# Designing a minibinder against BsSco

A loop phenylalanine offers its aromatic ring at one edge of this site on BsSco, from Cesiribacter andamanensis. The rest of the site combines a second loop with helices bearing hydrophobic and charged side chains, and a 63-residue minibinder meets it with two helices. All structures and binding effects here come from computation, not measurement.

Target sequence: MAGCNRQSDQELPIWGERSTQGTDTVYHSIRNFAFYNQDSARISDQTVAGKVYVADFFFTSCPSICIEMAKQMLRVWERFGQHPDFMILSHSLDPEFDTQPVLKQYARGLGVPDGGSWHFLTGGETDVYELGQQQYFVTAKQDQKAPGGVLHSGAFVLVDQQGRIRGVYDGTDPARVDQLMLDIQKLLPPAGQ

Starting binder: NAAEAYKRAERIYRILARAYRRELEKRRRNGESEPRIERFLEFMAETYEEEAEMYRRKRKAAQ

The predicted pose of the binder on its target:
Amino acid sequence: MAGCNRQSDQELPIWGERSTQGTDTVYHSIRNFAFYNQDSARISDQTVAGKVYVADFFFTSCPSICIEMAKQMLRVWERFGQHPDFMILSHSLDPEFDTQPVLKQYARGLGVPDGGSWHFLTGGETDVYELGQQQYFVTAKQDQKAPGGVLHSGAFVLVDQQGRIRGVYDGTDPARVDQLMLDIQKLLPPAGQ
Amino acid sequence: NAAEAYKRAERIYRILARAYRRELEKRRRNGESEPRIERFLEFMAETYEEEAEMYRRKRKAAQ
């Protein structure tokens, strides 16, 4: 508890394991991923470089928990979606069913405009389950007892301009999403700059 | 077999459309009056119904 808020340049903790190379501290960072969004654009770690983003994991055949998560992410998008240095990455856990046309209809249903900063991701070279478990530290696995055959957390993961995890929030809990939005604001320059 | 794949797709989309309508009904019973979310659930249900009909037509064309 004491001392963890003494990093003068950030105000938010950095999540994940740390290592040392020589005298430098090396922090965990999200990298080396590539997917396609609902508009067939390639979205990779290069796309988000230098930006703050929130990631979550969903699938369209889950109209219960994923709907609550979508409702909460709409709040985030409505507040920050116009900021040039902010993005949302929503990763499908069922890329075989959630094709680009399926995700395009999903985005349209949510009122997300074409070419915006909220990307619904499928396909590509990256195993989304490995990405979620190994890099975002969220649980996503196959489970025949769960709706749609997939068990996943409702986590929203806040990632800073350097690819570092700055917070993990229950995306079904409005109070936790309120805190997420305060934390996004800490990482972004003020609006109009 | 293309016809069998289309039949399976048709069935899956019909099941998903029903799941979205069931979620809408559940929210209405619980007094969760959120017009934006209700419109979304209706939109997804209708979209999946249209997808099911498209695959039905493809199945019939492939015999």
């Amino acid at each position: 508890m004491a001392g963890c808020n003494r990093q003068s340049d950030q105000e938010l903790p950095i999540w994940g394991e740390r290592s040392t190379q020589g005298t430098d501290t090396v922090y965990h960072s999200i990298r080396n991923f590539a997917f396609y969004n609902q508009d067939s654009a390639r979205i990779s770690d290069q796309t988000v470089a230098g930006k703050v983003y929130v990631a979550d994991f969903f699938f369209t055949s889950c109209p219960s928990i994923c709907i609550e998560m979508a409702k909460q992410m709409l709040r985030v998008w409505e507040r920050f979606g116009q900021h040039p240095d902010f993005m949302i990455l929503s990763h499908s856990l069922d890329p075989e069913f959630d094709t680009q046309p399926v995700l395009k209809q999903y985005a349209r249903g949510l009122g997300v405009p074409d070419g915006g900063s909220w990307h619904f991701l499928t396909g590509g070279e990256t195993d989304v389950y490995e990405l979620g478990q190994q890099q975002y530290f969220v649980t996503a696995k196959q489970d025949q007892k769960a709706p749609g055959g997939v068990l996943h957390s409702g986590a929203f993961v806040l990632v800073d301009q350097q690819g570092r995890i700055r917070g993990v929030y229950d995306g079904t809990d409005p109070a936790r999403v309120d805190q997420l939005m305060l934390d996004i604001q800490k990482l972004l320059p003020p609006a109009g700059q | 077999n293309a016809a069998e794949a289309y039949k399976r797709a048709e069935r899956i989309y019909r099941i998903l459309a029903r799941a979205y309508r069931r979620e809408l009904e559940k929210r209405r019973r619980n007094g969760e009056s959120e017009p934006r979310i209700e419109r979304f659930l209706e939109f997804m249900a209708e979209t999946y119904e249209e997808e099911a009909e498209m695959y039905r037509r493809k199945r019939k064309a492939a015999q």

Each candidate is made from, and compared with, the parent sequence, meaning the best design so far. Mutations always refer to the binder.

## 1. Phe43Asn

Phe43, in the binder's second helix, rests against Gln105 and Gly109 of a target helix. The predicted effect of Phe43Asn on binding is unfavorable, and the starting design remains the parent sequence.

The candidate has no reliable pose from which to read contacts. Glycine leaves an open patch on a helix that a flat ring can cover, and asparagine is probably too small and polar to do so.

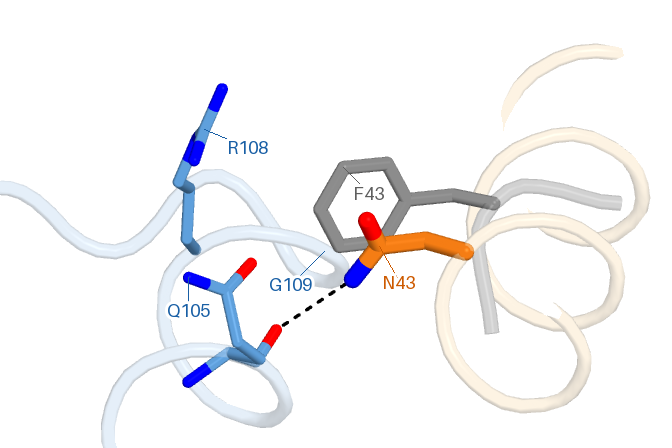
Phe43Asn near Gln105, Arg108 and Gly109, with the old side chain in gray, the new one in orange and target residues in blue. Only one of the repeated predictions is pictured each time, with dashes for its possible hydrogen bonds; the text goes by what most predictions agree on, which may be fewer bonds.

## 2. Leu16Phe

Leu16, in the first helix, touches the target's loop residues Ser61 and Phe97. Once Leu16Phe is introduced, the modelled interaction stays about the same, and the mutation is not kept.

Phe16 meets the same residues, while binder Tyr20 gains packing against target Thr60. There appears to be room for a ring, but leucine already supplies the useful hydrophobic contact.

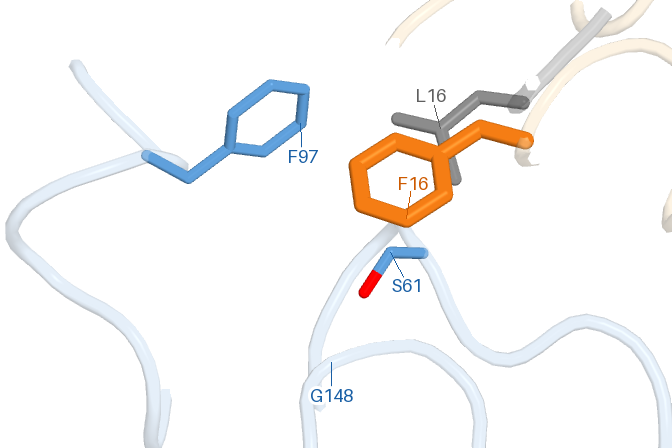
Leu16Phe with target residues Ser61, Phe97 and Gly148.

## 3. Phe43Met

This candidate puts methionine in place of the ring that covers target Gln105 and Gly109. Phe43Met leaves the binder's predicted hold looser than that of the parent sequence, so Phe43 stays.

No dependable pose emerges. Since a hydrophobic replacement loses ground just as a polar one does, the ring's flat, rigid shape probably matters as well as its nonpolar character.

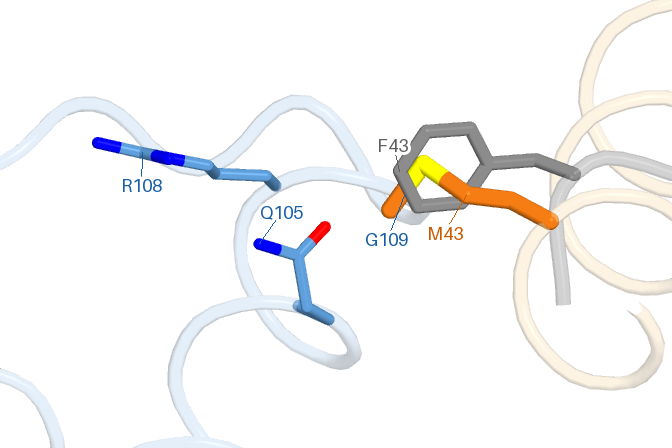
Phe43Met beside target Gln105, Arg108 and Gly109.

## 4. Met44Tyr

Met44, in the second helix, lies against the target's Tyr106. The sequence containing Met44Tyr is predicted to bind more loosely and is set aside.

Its placement on the target is uncertain. Methionine can bend around a neighboring ring, whereas a rigid tyrosine may not fit the same space.

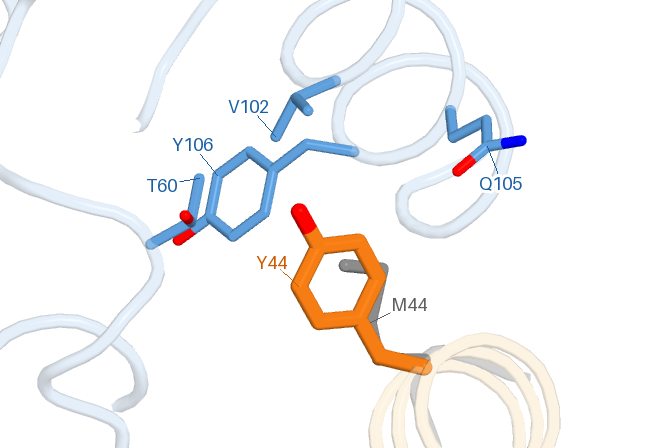
Met44Tyr among target residues Thr60, Val102, Gln105 and Tyr106.

## 5. Phe40Val

Phe40, also in the second helix, sits in a hydrophobic patch formed by target Ile67, Tyr106, Gly109 and Leu110. Under Phe40Val, the computed affinity moves downward, and the parent sequence stands.

The model cannot place this candidate with confidence. Valine is probably too short to span the patch, and its branching near the backbone is also less suited to a helix.

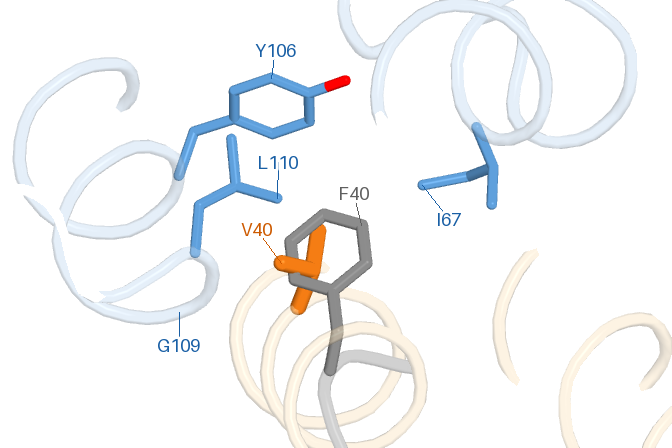
Phe40Val facing target Ile67, Tyr106, Gly109 and Leu110.

## 6. Phe40Thr

Here threonine replaces the ring that reaches target Ile67, Tyr106, Gly109 and Leu110. Phe40Thr is computed to be unfavorable for binding and is dropped.

Again there is no trustworthy pose. Threonine is about the size of valine and adds a hydroxyl to nonpolar surroundings, so lost hydrophobic bulk could account for both results.

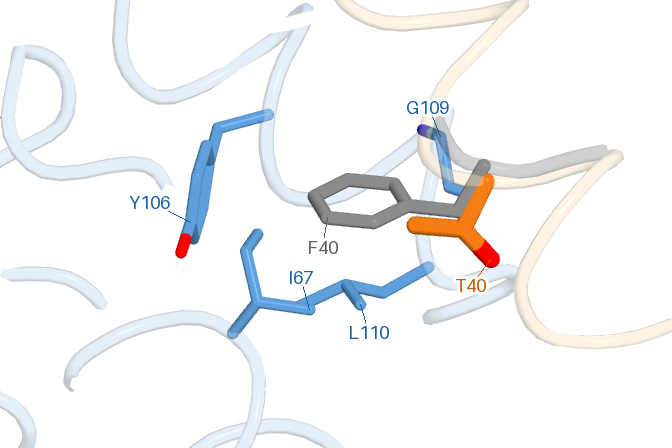
Phe40Thr, overlaid on the parent sequence's pose, with target Ile67, Tyr106, Gly109 and Leu110.

## 7. Ile37Asn

Ile37, early in the second helix, leans on the target's Lys71. With Ile37Asn in place, the predicted interaction weakens, so isoleucine is retained.

The resulting complex is too uncertain to interpret. Lysine has a hydrocarbon stem beneath its charged tip, and isoleucine probably covers that stem better than a short polar amide can.

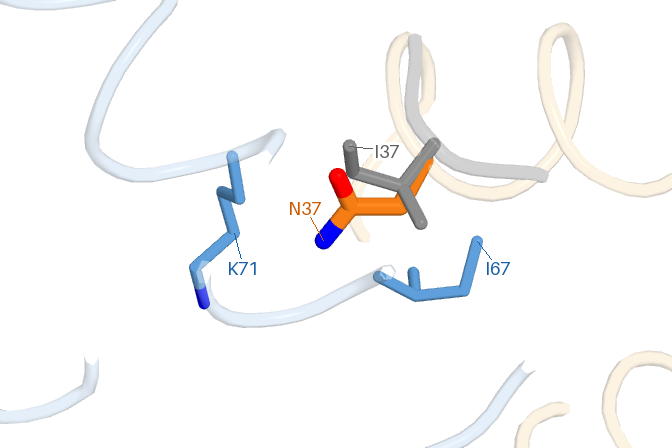
Ile37Asn, superimposed on the parent sequence's pose, near target Ile67 and Lys71.

## 8. Met44Phe

The methionine that touches target Tyr106 now becomes phenylalanine. Met44Phe loosens the modelled hold on the target and is not carried forward.

This candidate also lacks a well-defined pose. Phenylalanine has no hydroxyl, so that group alone cannot explain the tyrosine result. A bulky, inflexible ring is the likelier problem in both cases.

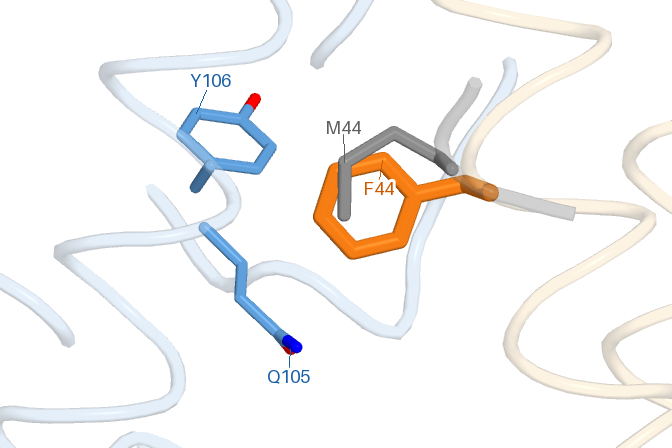
Met44Phe next to target Gln105 and Tyr106.

## 9. Thr47Val

Thr47, further along the second helix, contacts the target's Gln105. The sequence containing Thr47Val is expected to bind about as tightly as the parent sequence, which stays in place.

Val47 keeps the contact with Gln105. The mutation trades a hydroxyl for a methyl with little change in shape, suggesting that the hydroxyl contributes little here.

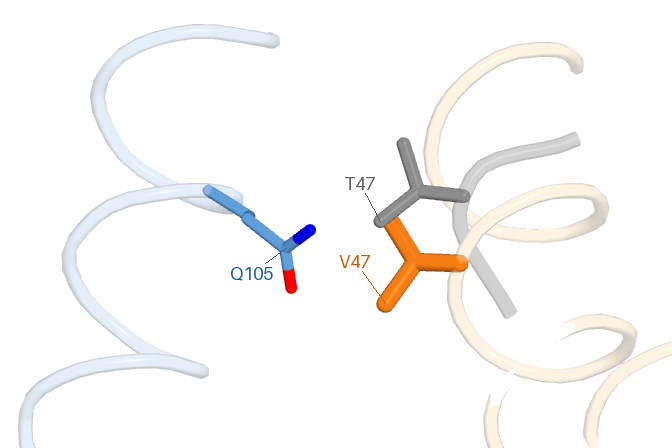
Thr47Val alongside target Gln105.

## 10. Glu34Asp + Thr47Val

Glu34, in the loop between the binder's helices, lies against target Lys71 and forms a salt bridge with it, while Thr47 touches Gln105. Under Glu34Asp + Thr47Val, the predicted affinity rises, and this candidate becomes the parent sequence with both mutations.

Val47 still meets Gln105, but the shorter Asp34 loses the salt bridge and only grazes Lys71. Thr47Val alone made little difference, which points to Glu34Asp or to the pairing, although aspartate is never tested by itself. The contacts do not explain the gain.

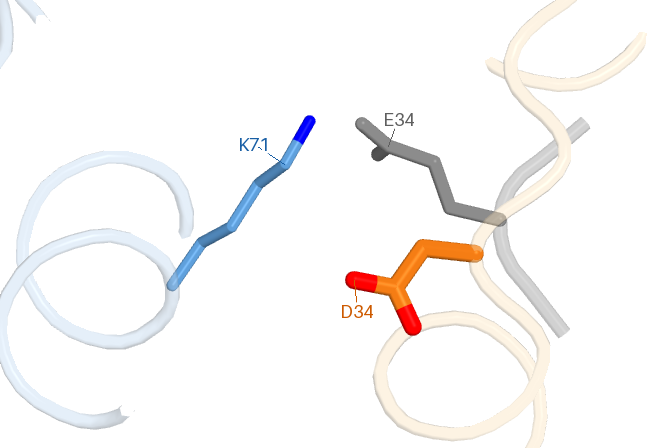
Glu34Asp near the target's Lys71.

## 11. Ile37Val

Valine is one carbon smaller than Ile37, which rests on target Lys71. The modelled effect of Ile37Val on binding is unfavorable, and the mutation is discarded.

No convincing pose is found. Valine preserves both hydrophobicity and branching, so together with the asparagine result this suggests that the position needs isoleucine's full nonpolar reach.

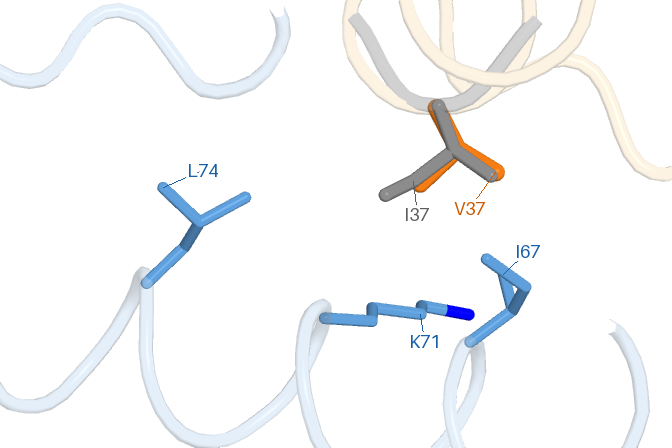
Ile37Val with target Ile67, Lys71 and Leu74.

## 12. Tyr48Trp

Tyr48, in the second helix, makes a hydrogen bond to the target's loop residue Thr60. Once Tyr48Trp is introduced, the computed interaction strengthens greatly, and the mutation joins the parent sequence.

Trp48 gives up the hydrogen bond and instead packs against target Thr60, Phe97 and Val102. Elsewhere, binder Phe43 gains contact with target Arg108, and binder Ala19 loses contact with target Pro63. The larger ring system probably fills a mostly nonpolar space between the target's loops and helix, which appears to be worth more than the polar bond.

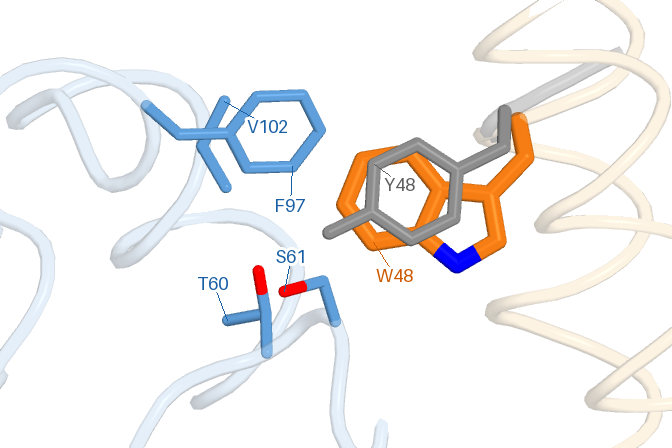
Tyr48Trp among target Thr60, Ser61, Phe97 and Val102.

## 13. Phe40Met

Methionine offers a long, flexible alternative to Phe40 against target Ile67, Tyr106, Gly109 and Leu110. Phe40Met leaves the predicted hold far looser, and the parent sequence keeps its phenylalanine.

Met40 reaches the same residues. Binder Glu23 picks up target Ser64, while binder Tyr20 loses target Ile67. These shifts do not readily explain so large a drop, but a thin chain may fill the patch less completely than a ring, even with the same neighbors.

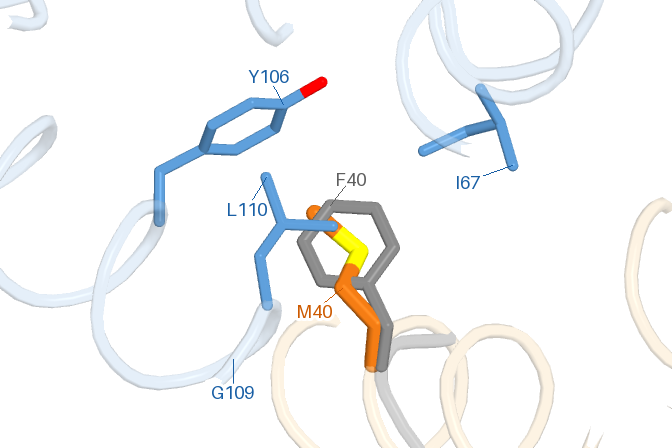
Phe40Met against target Ile67, Tyr106, Gly109 and Leu110.

## 14. Ile12Arg

Ile12, in the first helix, makes only glancing contact with the target's Phe97. The sequence containing Ile12Arg is predicted to bind more tightly and becomes the new parent sequence.

Arg12 packs against Phe97, joining binder Tyr13, Leu16 and Trp48 around that ring. Arginine's greater length probably closes the gap. Its flat, positively charged end can also interact favorably with an aromatic face, though that geometry is not established here.

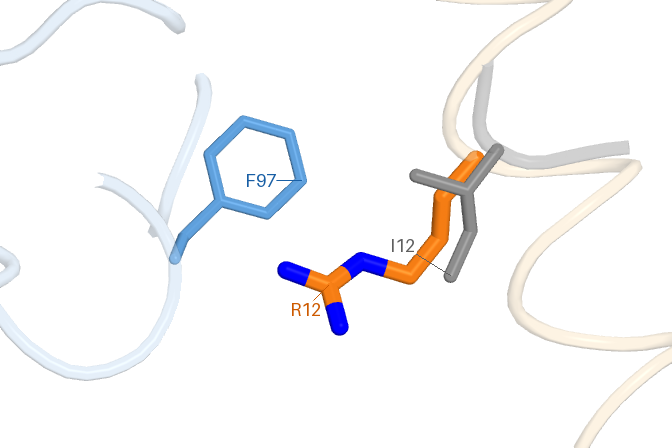
Ile12Arg beside the target's Phe97.

## 15. Phe40Met with Arg12 present

The same replacement is now made in the parent sequence carrying Arg12, where Phe40 still contacts target Ile67, Tyr106, Gly109 and Leu110. Under Phe40Met, the expected affinity falls, though less steeply than before, and the mutation is not adopted.

Met40 again keeps all of those partners. A loss in both backgrounds supports the inference that this patch prefers the breadth and rigidity of a ring.

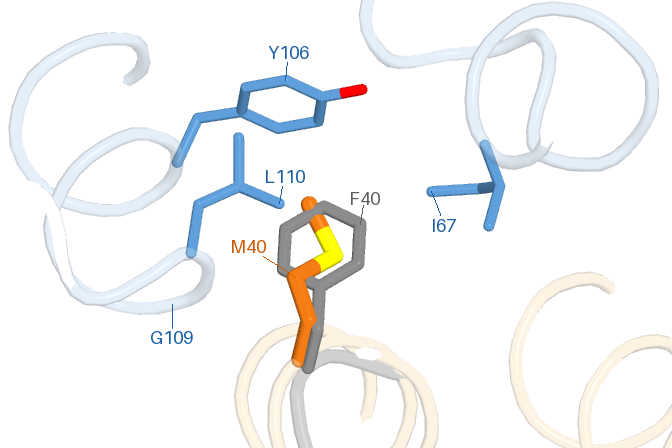
Phe40Met in the Arg12 background, with target Ile67, Tyr106, Gly109 and Leu110.

## 16. Phe40Tyr + Phe43Tyr

Each of these rings gains a hydroxyl: Phe40 on target Ile67, Tyr106, Gly109 and Leu110, and Phe43 on Gln105, Arg108 and Gly109. Phe40Tyr + Phe43Tyr is predicted to be strongly unfavorable for binding, and neither mutation is kept.

Tyr40 forms a hydrogen bond to Tyr106 and stays on Gly109 and Leu110, but loses Ile67. Tyr43 forms a hydrogen bond to Gln105 and stays on Arg108 and Gly109. Binder Met44 gains target Gln105, while Trp48 loses target Phe97. Accommodating the hydroxyls may disturb hydrophobic packing along the helix, but neither mutation can be singled out as the cause.

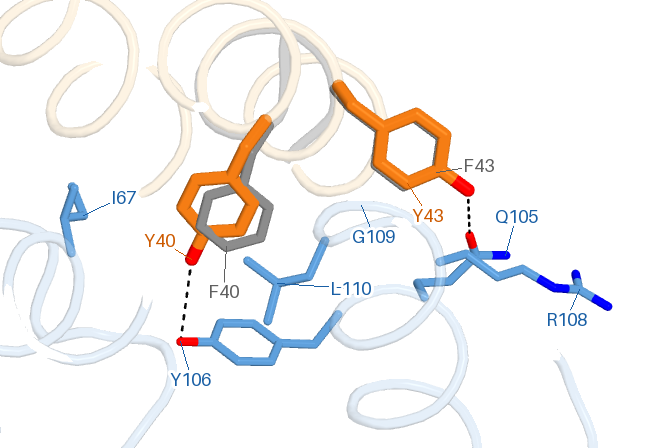
Phe40Tyr + Phe43Tyr with target Ile67, Gln105, Tyr106, Arg108, Gly109 and Leu110.

## The final design

The best design overall is candidate 14, which carries Ile12Arg + Glu34Asp + Thr47Val + Tyr48Trp. It is predicted to bind far better than the starting design, and its interface is modelled with confidence.

Final binder: NAAEAYKRAERRYRILARAYRRELEKRRRNGESDPRIERFLEFMAEVWEEEAEMYRRKRKAAQ

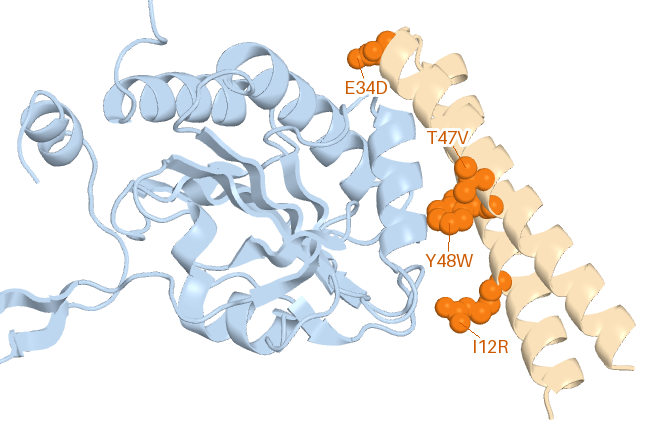
The whole final complex, with the target in pale blue, the binder in pale orange and side chains that differ from the start as orange spheres.

## What this target wants from a binder

The predictions favor a hydrophobic face on the binder's second helix. Phe40 covers the target's Ile67, Tyr106, Gly109 and Leu110, and Phe43 lies over Gln105, Arg108 and Gly109. Tryptophan at position 48, reaching target Thr60, Phe97 and Val102, gives the largest computed gain. Position 44 favors flexible methionine against target Tyr106, and position 37 favors isoleucine against Lys71.

On the first helix, the predictions favor arginine's reach at position 12 toward target Phe97. Position 16 accepts leucine or phenylalanine, much as position 47 on the second helix accepts threonine or valine. Asp34 is favored in combination with Val47, despite the lost salt bridge. The final model also has a hydrogen bond from binder Tyr20 to the backbone of target Thr60, and salt bridges from binder Arg27 and Arg36 to target Glu68 and Glu78, respectively, but no mutation tests their importance.

The predictions argue against smaller or flexible replacements at 40 and 43, tyrosines at both together, aromatic rings at 44 and shorter side chains at 37. Across this site, they tend to favor well-fitted packing over additional hydrogen bonds.